# A nanobody against an SseB N-terminal domain protein

An aspartate on a loop was the most distinctive residue of this site, a negative charge beside a patch of leucine, isoleucine and proline. It belonged to our target, an SseB protein N-terminal domain-containing protein from Microbacteriaceae. Every structure and every gain or loss in binding described here came from computation, and none was checked by experiment.

The target sequence: MARPAPAFPKTYANRPLRTALEAFAAHPDESTLEAMLDAMTRGGLVIDLTGTTDAGDPQARTILSTDGRQILPLFTSVTELRAAVPPAARKAVRATILPAPIALRLVEGGDIVAVQFDAGSIAQIVTRPFVDRALARLSPDGE

The starting nanobody: EVQLVESGGGVVQPGGSLRLSCVASRISFRGYLMAWYRQTPGNQRDWLATIYGSNYVMYADSVKGRFTVSRDNAKNTVYLQMNSLRPEDTALYYCRDKISNYWGQGTLVTVSS

Co-folded model of the target and the binder:
């Protein structure tokens, strides 16, 4: 039995989310916030899985905030992931694209206090309470 | 708190098949990131596969095409179907909930003529 191919091609870009990120960055208010929260649970998100445990499983790469807590970088496209990685490190990058709700739920697996979208450009931080608010629109059995 | 119990291990001849089960307790099961590993004596645990949500699965190259992961959400169970088994697949097999970071106790698979 063959495994299905990922739902998202390598050229995938989450344009609705990118547009919502740009709108919120330009004019932060309740309307643009709600649009961003709606958009971030739809489509796909690119994840840097360059981290690897001793057992060899892929691990989402995180960055440390100034207080030592973790931030999960997520990207609207592989192009955005590459823009966030220094050229010397690009060779080692391992990326995957997951459905957005599944990617966001990675924050549940540790001491992760925020996600950061498109760190090489917009670099929009969305703190854990807002991620949780976006996810609360989804069934616990949904993905 | 999550409790995980693996079962379905046993002795099988090369070329045979086994299906392992990993049952999680309902009260604390999140279930979005479940993974299978195996371990031989004196070695680190080796990752085999991770299921993301219902049906997105990543496999280690060593088992791709021979092993298949599936789940039954109604039973809080993740399965590992192992086909075309080889002597080098002999190991203690573990499941893990990657969200809560709990491990099962393992189930032994022996592939021997």
């Amino acid at each position: 039995m063959a495994r299905p191919a990922p739902a998202f091609p390598k050229t995938y870009a989450n344009r609705p989310l990118r547009t919502a990120l740009e709108a919120f960055a330009a004019h932060p208010d309740e309307s643009t916030l709600e649009a961003m929260l709606d958009a971030m649970t739809r489509g796909g998100l690119v994840i840097d899985l360059t981290g690897t445990t001793d057992a060899g499983d892929p691990q989402a790469r995180t960055i440390l905030s100034t207080d030592g807590r973790q931030i999960l970088p997520l990207f609207t496209s592989v192009t955005e992931l590459r823009a966030a990685v220094p050229p010397a490190a690009r060779k080692a990058v391992r990326a995957t694209i997951l459905p957005a709700p599944i990617a966001l739920r990675l924050v549940e697996g540790g001491d992760i206090v925020a996600v950061q979208f498109d760190a090489g450009s917009i670099a929009q931080i969305v703190t854990r309470p807002f991620v949780d608010r976006a996810l609360a629109r989804l069934s616990p059995d949904g993905e | 708190e999550v409790q995980l119990v693996e079962s379905g291990g046993g002795v099988v001849q090369p070329g045979g098949s086994l299906r392992l089960s990993c049952v999680a307790s309902r009260i604390s099961f999140r279930g979005y990131l479940m993974a299978w590993y195996r371990q031989t004596p004196g070695n680190q645990r080796d990752w085999l596969a991770t299921i993301y949500g219902s049906n997105y699965v990543m496999y280690a190259d060593s088992v791709k095409g021979r092993f298949t992961v599936s789940r039954d959400n109604a039973k809080n169970t993740v399965y590992l179907q192992m086909n075309s088994l080889r002597p080098e697949d002999t190991a203690l097999y573990y499941c893990r909930d990657k969200i809560s970071n709990y491990w099962g106790q393992g189930t032994l698979v022996t592939v021997s003529s």

Numbering ran sequentially along each chain, without an antibody scheme. That aspartate, target Asp57, formed salt bridges with the binder's CDR3 residues Arg96 and Lys98 and met framework Tyr37 and Trp47. CDR2 covered the hydrophobic patch around target Leu98, while CDR1 faced the helix carrying Arg105.

Each mutant carried several replacements in the binder and was compared with the parent sequence, meaning the best design up to that point.

## 1. Y32S/N55W/M58V

In CDR1, Tyr32 had packed against target Arg105. In CDR2, Asn55 had grazed target Arg3, and Met58 had rested on target Leu49 and Pro58. The mutant came out far behind in the prediction and had no reliable pose. Shortening the packing side chains may have left gaps, or tryptophan may have crowded the edge.

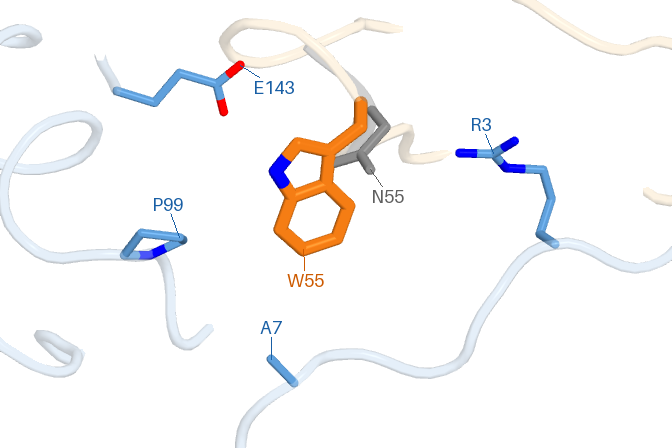
N55W is shown near target Arg3, Pro99 and Glu143, with the mutant laid onto the earlier pose, the old side chain gray, the new one orange and the target blue. These views use one predicted model apiece and draw its polar contacts as dashes; the discussion ignores those that don't recur across predictions.

## 2. L33G/S54A

Leu33 in CDR1 had contacted target Leu106, and Ser54 in CDR2 had hydrogen-bonded to target Glu143. Predicted binding was weaker, and the placement became uncertain. Alanine lacks serine's hydroxyl, and glycine loosens the backbone, so either could have contributed.

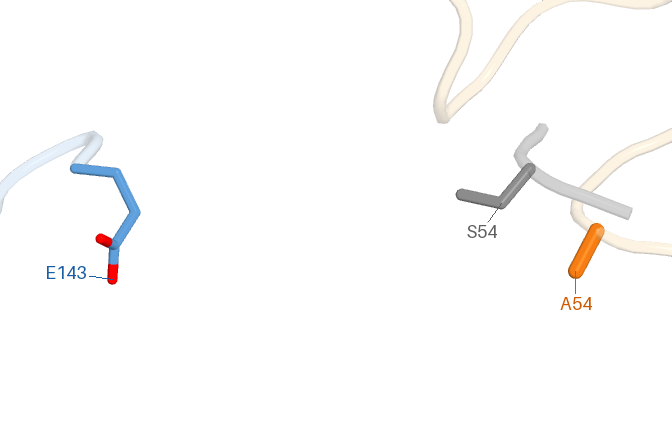
S54A is shown beside target Glu143.

## 3. G53R/Y59F

Both positions lay in CDR2, where Gly53 had brushed target Ile102 and Tyr59 had no lasting target contact. This was a much poorer predicted binder, with no dependable pose. I suspected that arginine did not fit where glycine had needed almost no room.

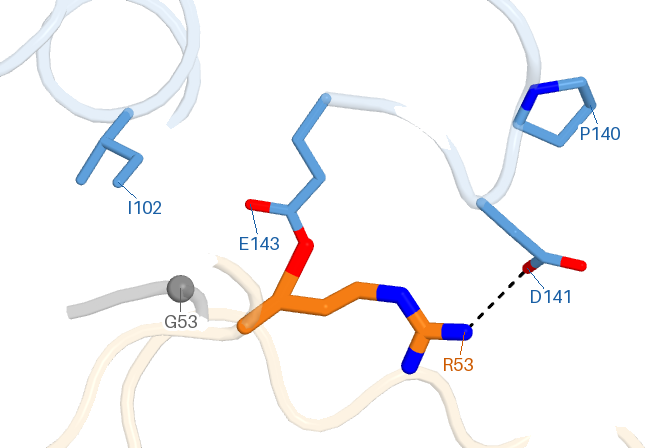
G53R is shown with target Ile102, Asp141 and Glu143.

## 4. S54R/R96Y/I99L

Ser54 had bonded to target Glu143, Arg96 had paired with target Asp57, and CDR3's Ile99 had skimmed target Glu108 and Gly109. The mutant scored below the parent sequence.

Arg54 made a backbone hydrogen bond with Glu143, but neither Tyr96 nor Leu99 held a contact. The pose shifted: binder Trp47 and Thr50 gained hydrogen bonds to target Asp57, while Tyr37 and Trp47 lost their contacts with target Ala55. Neutral hydrogen bonds probably made a poor substitute for the salt bridge.

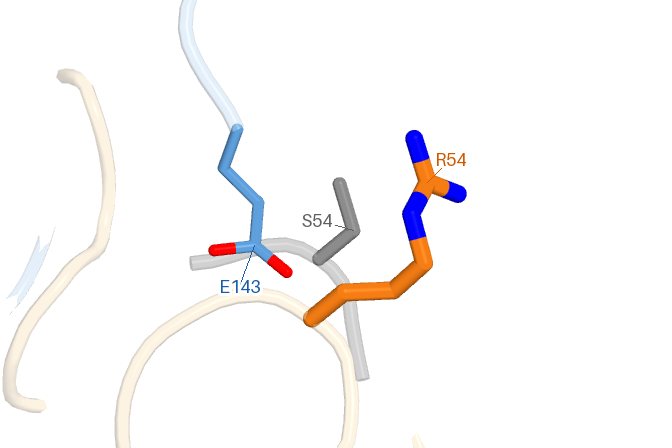
S54R is shown next to target Glu143.

## 5. S54K/N55V

Here we changed Ser54, the partner of target Glu143, and Asn55, which lay lightly against target Arg3. Predicted binding was essentially unchanged. Lys54 packed against Glu143 instead of hydrogen-bonding, and Val55 made no steady contact. This edge apparently tolerated some variation.

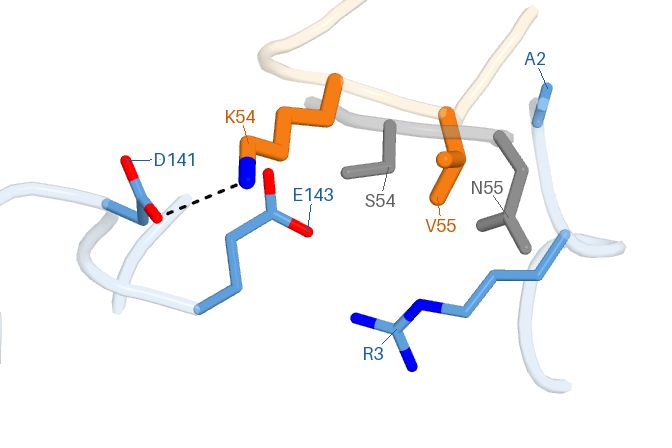
S54K and N55V are shown with target Arg3, Asp141 and Glu143.

## 6. G53I/S54Y

Gly53, just touching target Ile102, and Ser54, bonded to target Glu143, both received large side chains. The pair was expected to reduce affinity sharply, and no clear pose emerged. A second setback involving Gly53 strengthened the suspicion that this turn needed glycine's small size or backbone freedom.

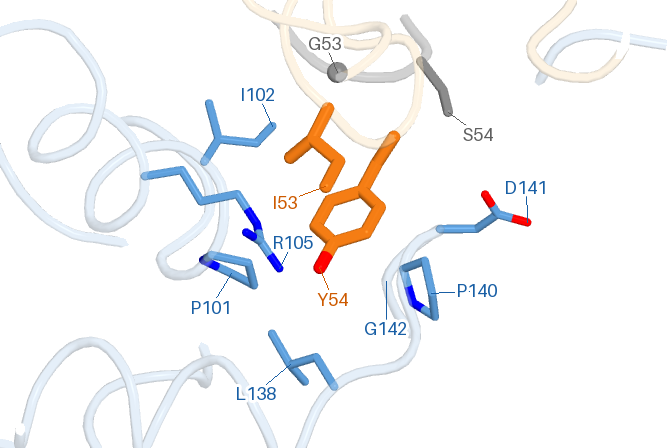
G53I and S54Y are shown with target Ile102, Arg105 and Pro140.

## 7. S54N/M58A/K98R

Ser54 had bonded to target Glu143, Met58 had covered target Leu49 and Pro58, and Lys98 had paired with target Asp57. The mutant scored far below the parent sequence and could not be placed with confidence. Alanine removed most of a hydrophobic side chain, while arginine kept lysine's charge but changed its shape. I could not separate these effects from the change at 54.

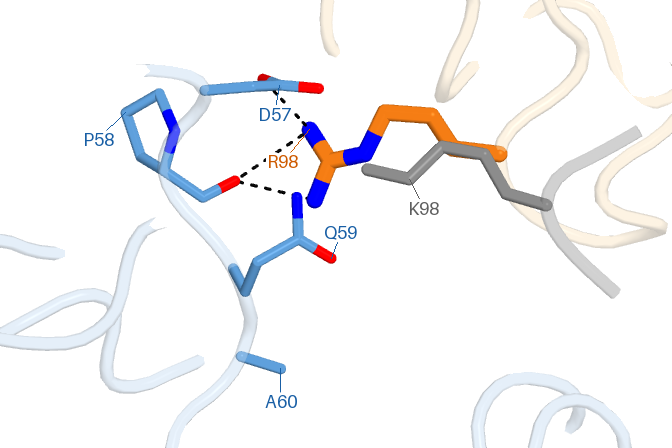
K98R is shown with target Asp57, Pro58 and Gln59.

## 8. Y32R/V57A/Y59K

Tyr32 had leaned on target Arg105, whereas CDR2's Val57 and Tyr59 had no consistent target contact. The result was a poorer predicted binder with an uncertain pose. Arginine at 32 may have been repelled by Arg105, though the other replacements could have unsettled CDR2.

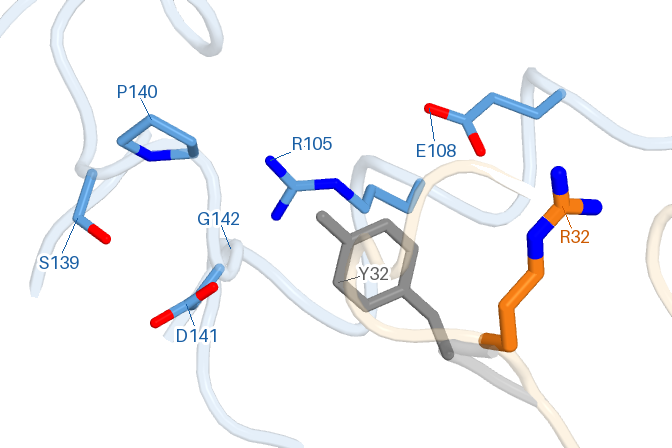
Y32R is shown near target Arg105, Glu108 and Asp141.

## 9. R30K/Y32D

In CDR1, Arg30 had formed a salt bridge with target Glu108, and Tyr32 had packed against target Arg105. This mutant came out behind in the prediction. Lys30 only grazed Glu108, and Asp32 brushed target Ile102 without pairing with Arg105. Opposite charges had not guaranteed a salt bridge, and the lost packing probably mattered too.

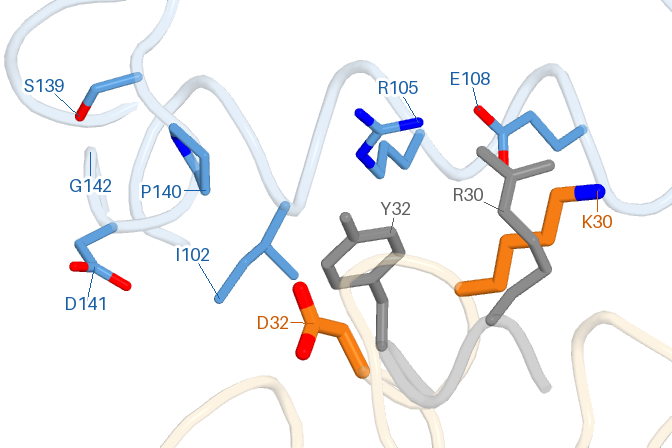
R30K and Y32D are shown with target Ile102, Arg105 and Glu108.

## 10. Y32F/G53R/V57T

Tyr32 had rested on target Arg105, Gly53 had skimmed target Ile102, and Val57 had no regular partner. Predicted binding was far weaker, with no trustworthy pose. Phenylalanine kept the ring, so the likelier cause was G53R, shared with the third mutant, although it was never tested alone.

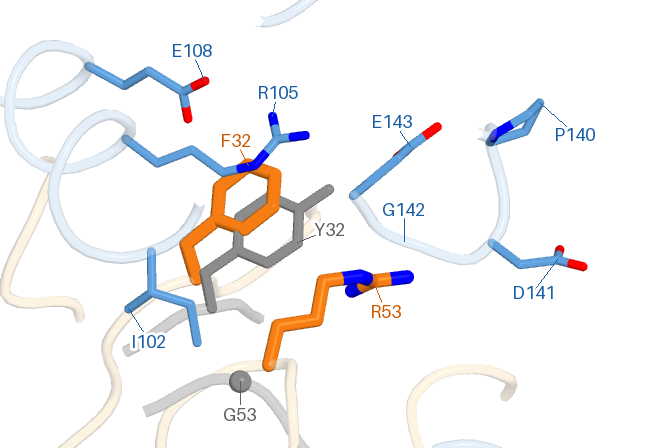
Y32F and G53R are shown with target Ile102, Arg105 and Glu143.

## 11. Y32V/Y56H

Tyr32 had contacted target Arg105, and Tyr56 in CDR2 had packed against target Pro99. The mutant came out ahead in the prediction and became the parent sequence.

Val32 packed against both Ile102 and Arg105 of the target, while His56 hydrogen-bonded to target Thr96 and lay on Leu98. The pose shifted, bringing binder Ile99 onto target Leu106 and Gly109 and costing Tyr37 and Trp47 their contacts with target Ala55. Compact, nonpolar valine perhaps suited the helix face, and histidine offered a smaller ring with polar atoms. Either or both could have earned the gain.

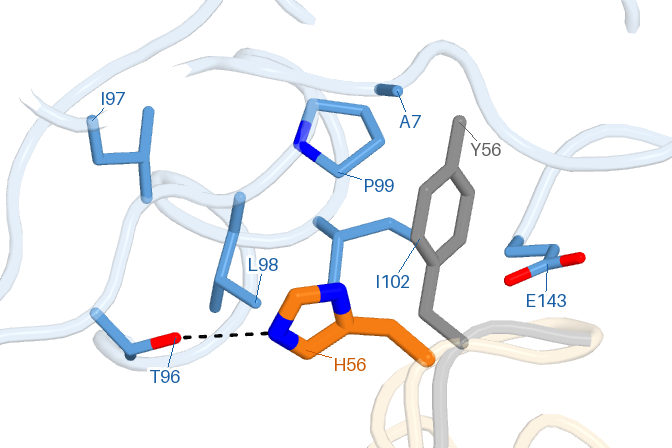
Y56H is shown with target Thr96, Leu98 and Pro99.

## 12. L33A/T50I/M58L

In the new parent sequence, Leu33 only grazed target Leu106. Thr50 in CDR2 brushed target Asp57 and Pro58, and Met58 packed against target Leu49 and Pro58. These replacements were expected to enhance affinity, and all were carried forward.

Ile50 now packed against Pro58, and Ala33 still brushed Leu106. Leu58 touched target Leu49, Pro58 and Thr96 only lightly. Binder Asn55 lost its packing with target Ala5, as did Ile99 with target Gly109. Exchanging a hydroxyl for more hydrocarbon beside the proline ring was a plausible source of the gain.

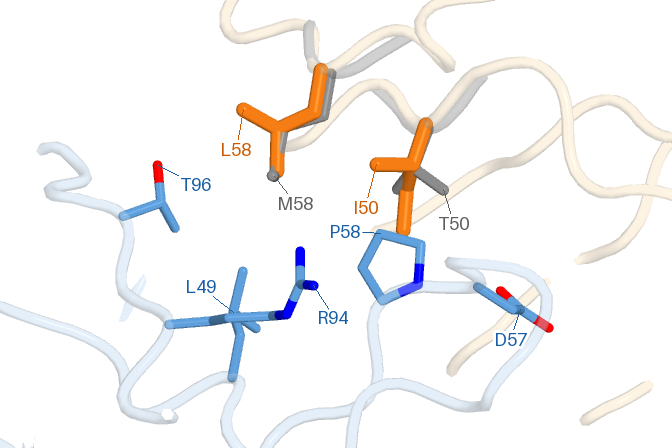
T50I and M58L are shown with target Leu49, Asp57 and Pro58.

## 13. N55T/H56Y/L58F

Asn55 now skimmed target Pro4, His56 lay on target Leu98 and Pro99, and Leu58 brushed target Leu49, Pro58 and Thr96. The mutant fell far behind in the prediction, without a convincing pose. Tyrosine at 56 had fitted the starting design, but together with phenylalanine at 58 it may have overfilled the shifted interface.

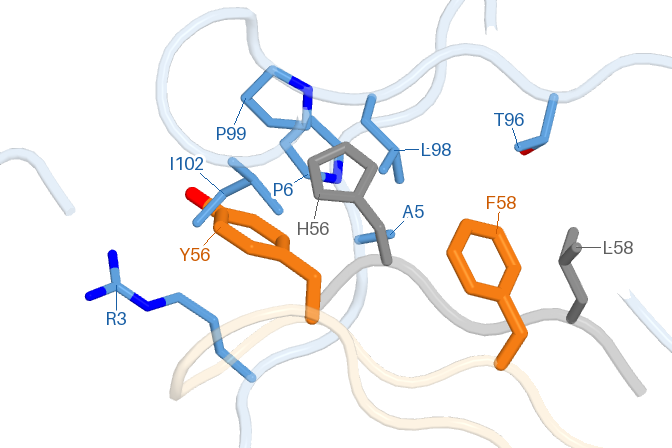
H56Y and L58F are shown with target Thr96, Leu98 and Pro99.

## 14. K98N/I99E

In CDR3, Lys98 had paired with target Asp57 and hydrogen-bonded to the backbone of target Pro58. Ile99 had packed against target Leu106 and Glu108. Predicted binding was much weaker, and the pose was unresolved. Asparagine could not supply the salt bridge, and glutamate presumably brought a negative charge close to a leucine and another glutamate.

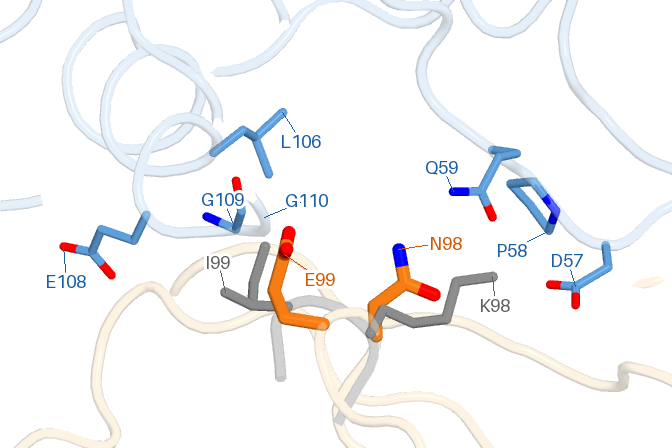
K98N and I99E are shown with target Asp57, Leu106 and Glu108, with the mutant laid onto the earlier pose.

## 15. Y52F/S54N

Tyr52 in CDR2 had packed against target Leu98 and Leu106, while Ser54 had made side-chain and backbone hydrogen bonds with target Glu143. The mutant scored far below the parent sequence.

Phe52 kept only Leu98, and Asn54 left Glu143 for target Pro99 and Ile102. In the shifted pose, Tyr37 and Trp47 regained target Ala55, but Trp47 lost target Gly56 and Lys98 lost its bond to target Pro58. The two hydroxyls, removed together, may have helped position CDR2.

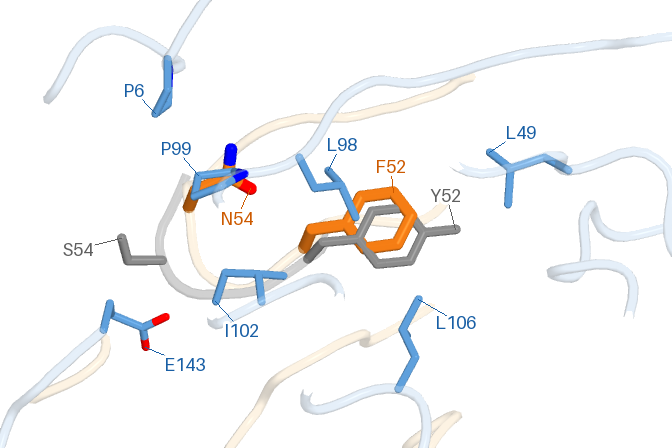
Y52F and S54N are shown with target Leu98, Ile102 and Glu143.

## 16. F29S/G31S

Neither Phe29 nor Gly31 in CDR1 had held a steady contact with the target. This mutant was a better predicted binder, and we kept it. The serines made no steady contact either, but Arg30 between them gained a backbone hydrogen bond with target Arg105. The effect was probably indirect, through the shape of the loop.

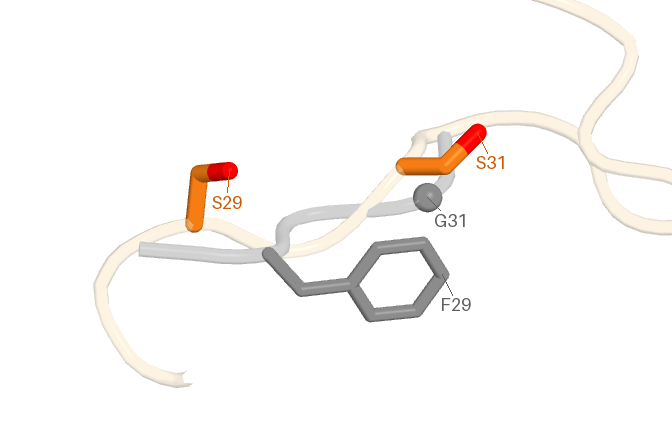
F29S and G31S are shown, with no target residue near enough to be drawn.

## What the target wanted

That last mutant was the best design overall, combining Y32V/Y56H, L33A/T50I/M58L and F29S/G31S. It came out far ahead of the start in the prediction, with a confidently modelled interface.

The final sequence: EVQLVESGGGVVQPGGSLRLSCVASRISSRSVAMAWYRQTPGNQRDWLAIIYGSNHVLYADSVKGRFTVSRDNAKNTVYLQMNSLRPEDTALYYCRDKISNYWGQGTLVTVSS

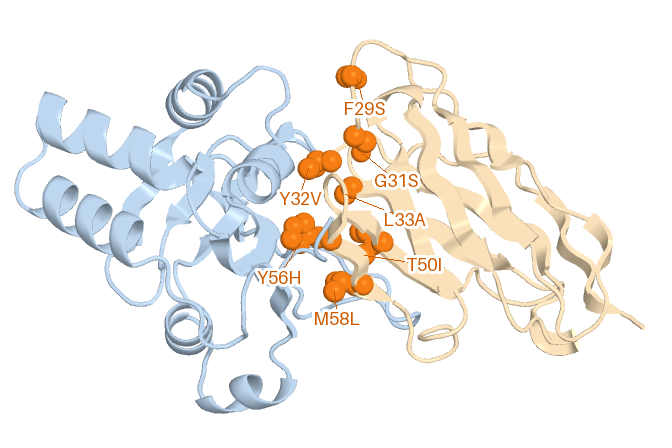
The whole final complex is shown with the target pale blue, the binder pale orange and the side chains that differ from the start as orange spheres.

The predictions favored positive charge around target Asp57. Binder Arg96 and Lys98 supplied it, with Lys98 also bonding to target Pro58 and Gln59. The aromatic framework residues Tyr37 and Trp47 supported that loop, and hydrophobic Ile50 covered Pro58.

Along the target's strand and helix, they favored closely fitted packing: binder Tyr52 on Leu98 and Leu106, His56 on Leu98 and Pro99, Val32 on Ile102 and Arg105, and Ile99 on Leu106 and Glu108. At the edges, binder Ser54 bonded to target Glu143, though lysine had been tolerated there, and serines flanked Arg30 as it bonded to target Arg105.

The predictions went against mutants that replaced Gly53 with a large residue, altered Arg96 or Lys98, put a charge at 32 or 99, or had asparagine at 54. At 58, only methionine and leucine appeared in designs that held up. Because every replacement was tested alongside others, these preferences remained inferences about single positions.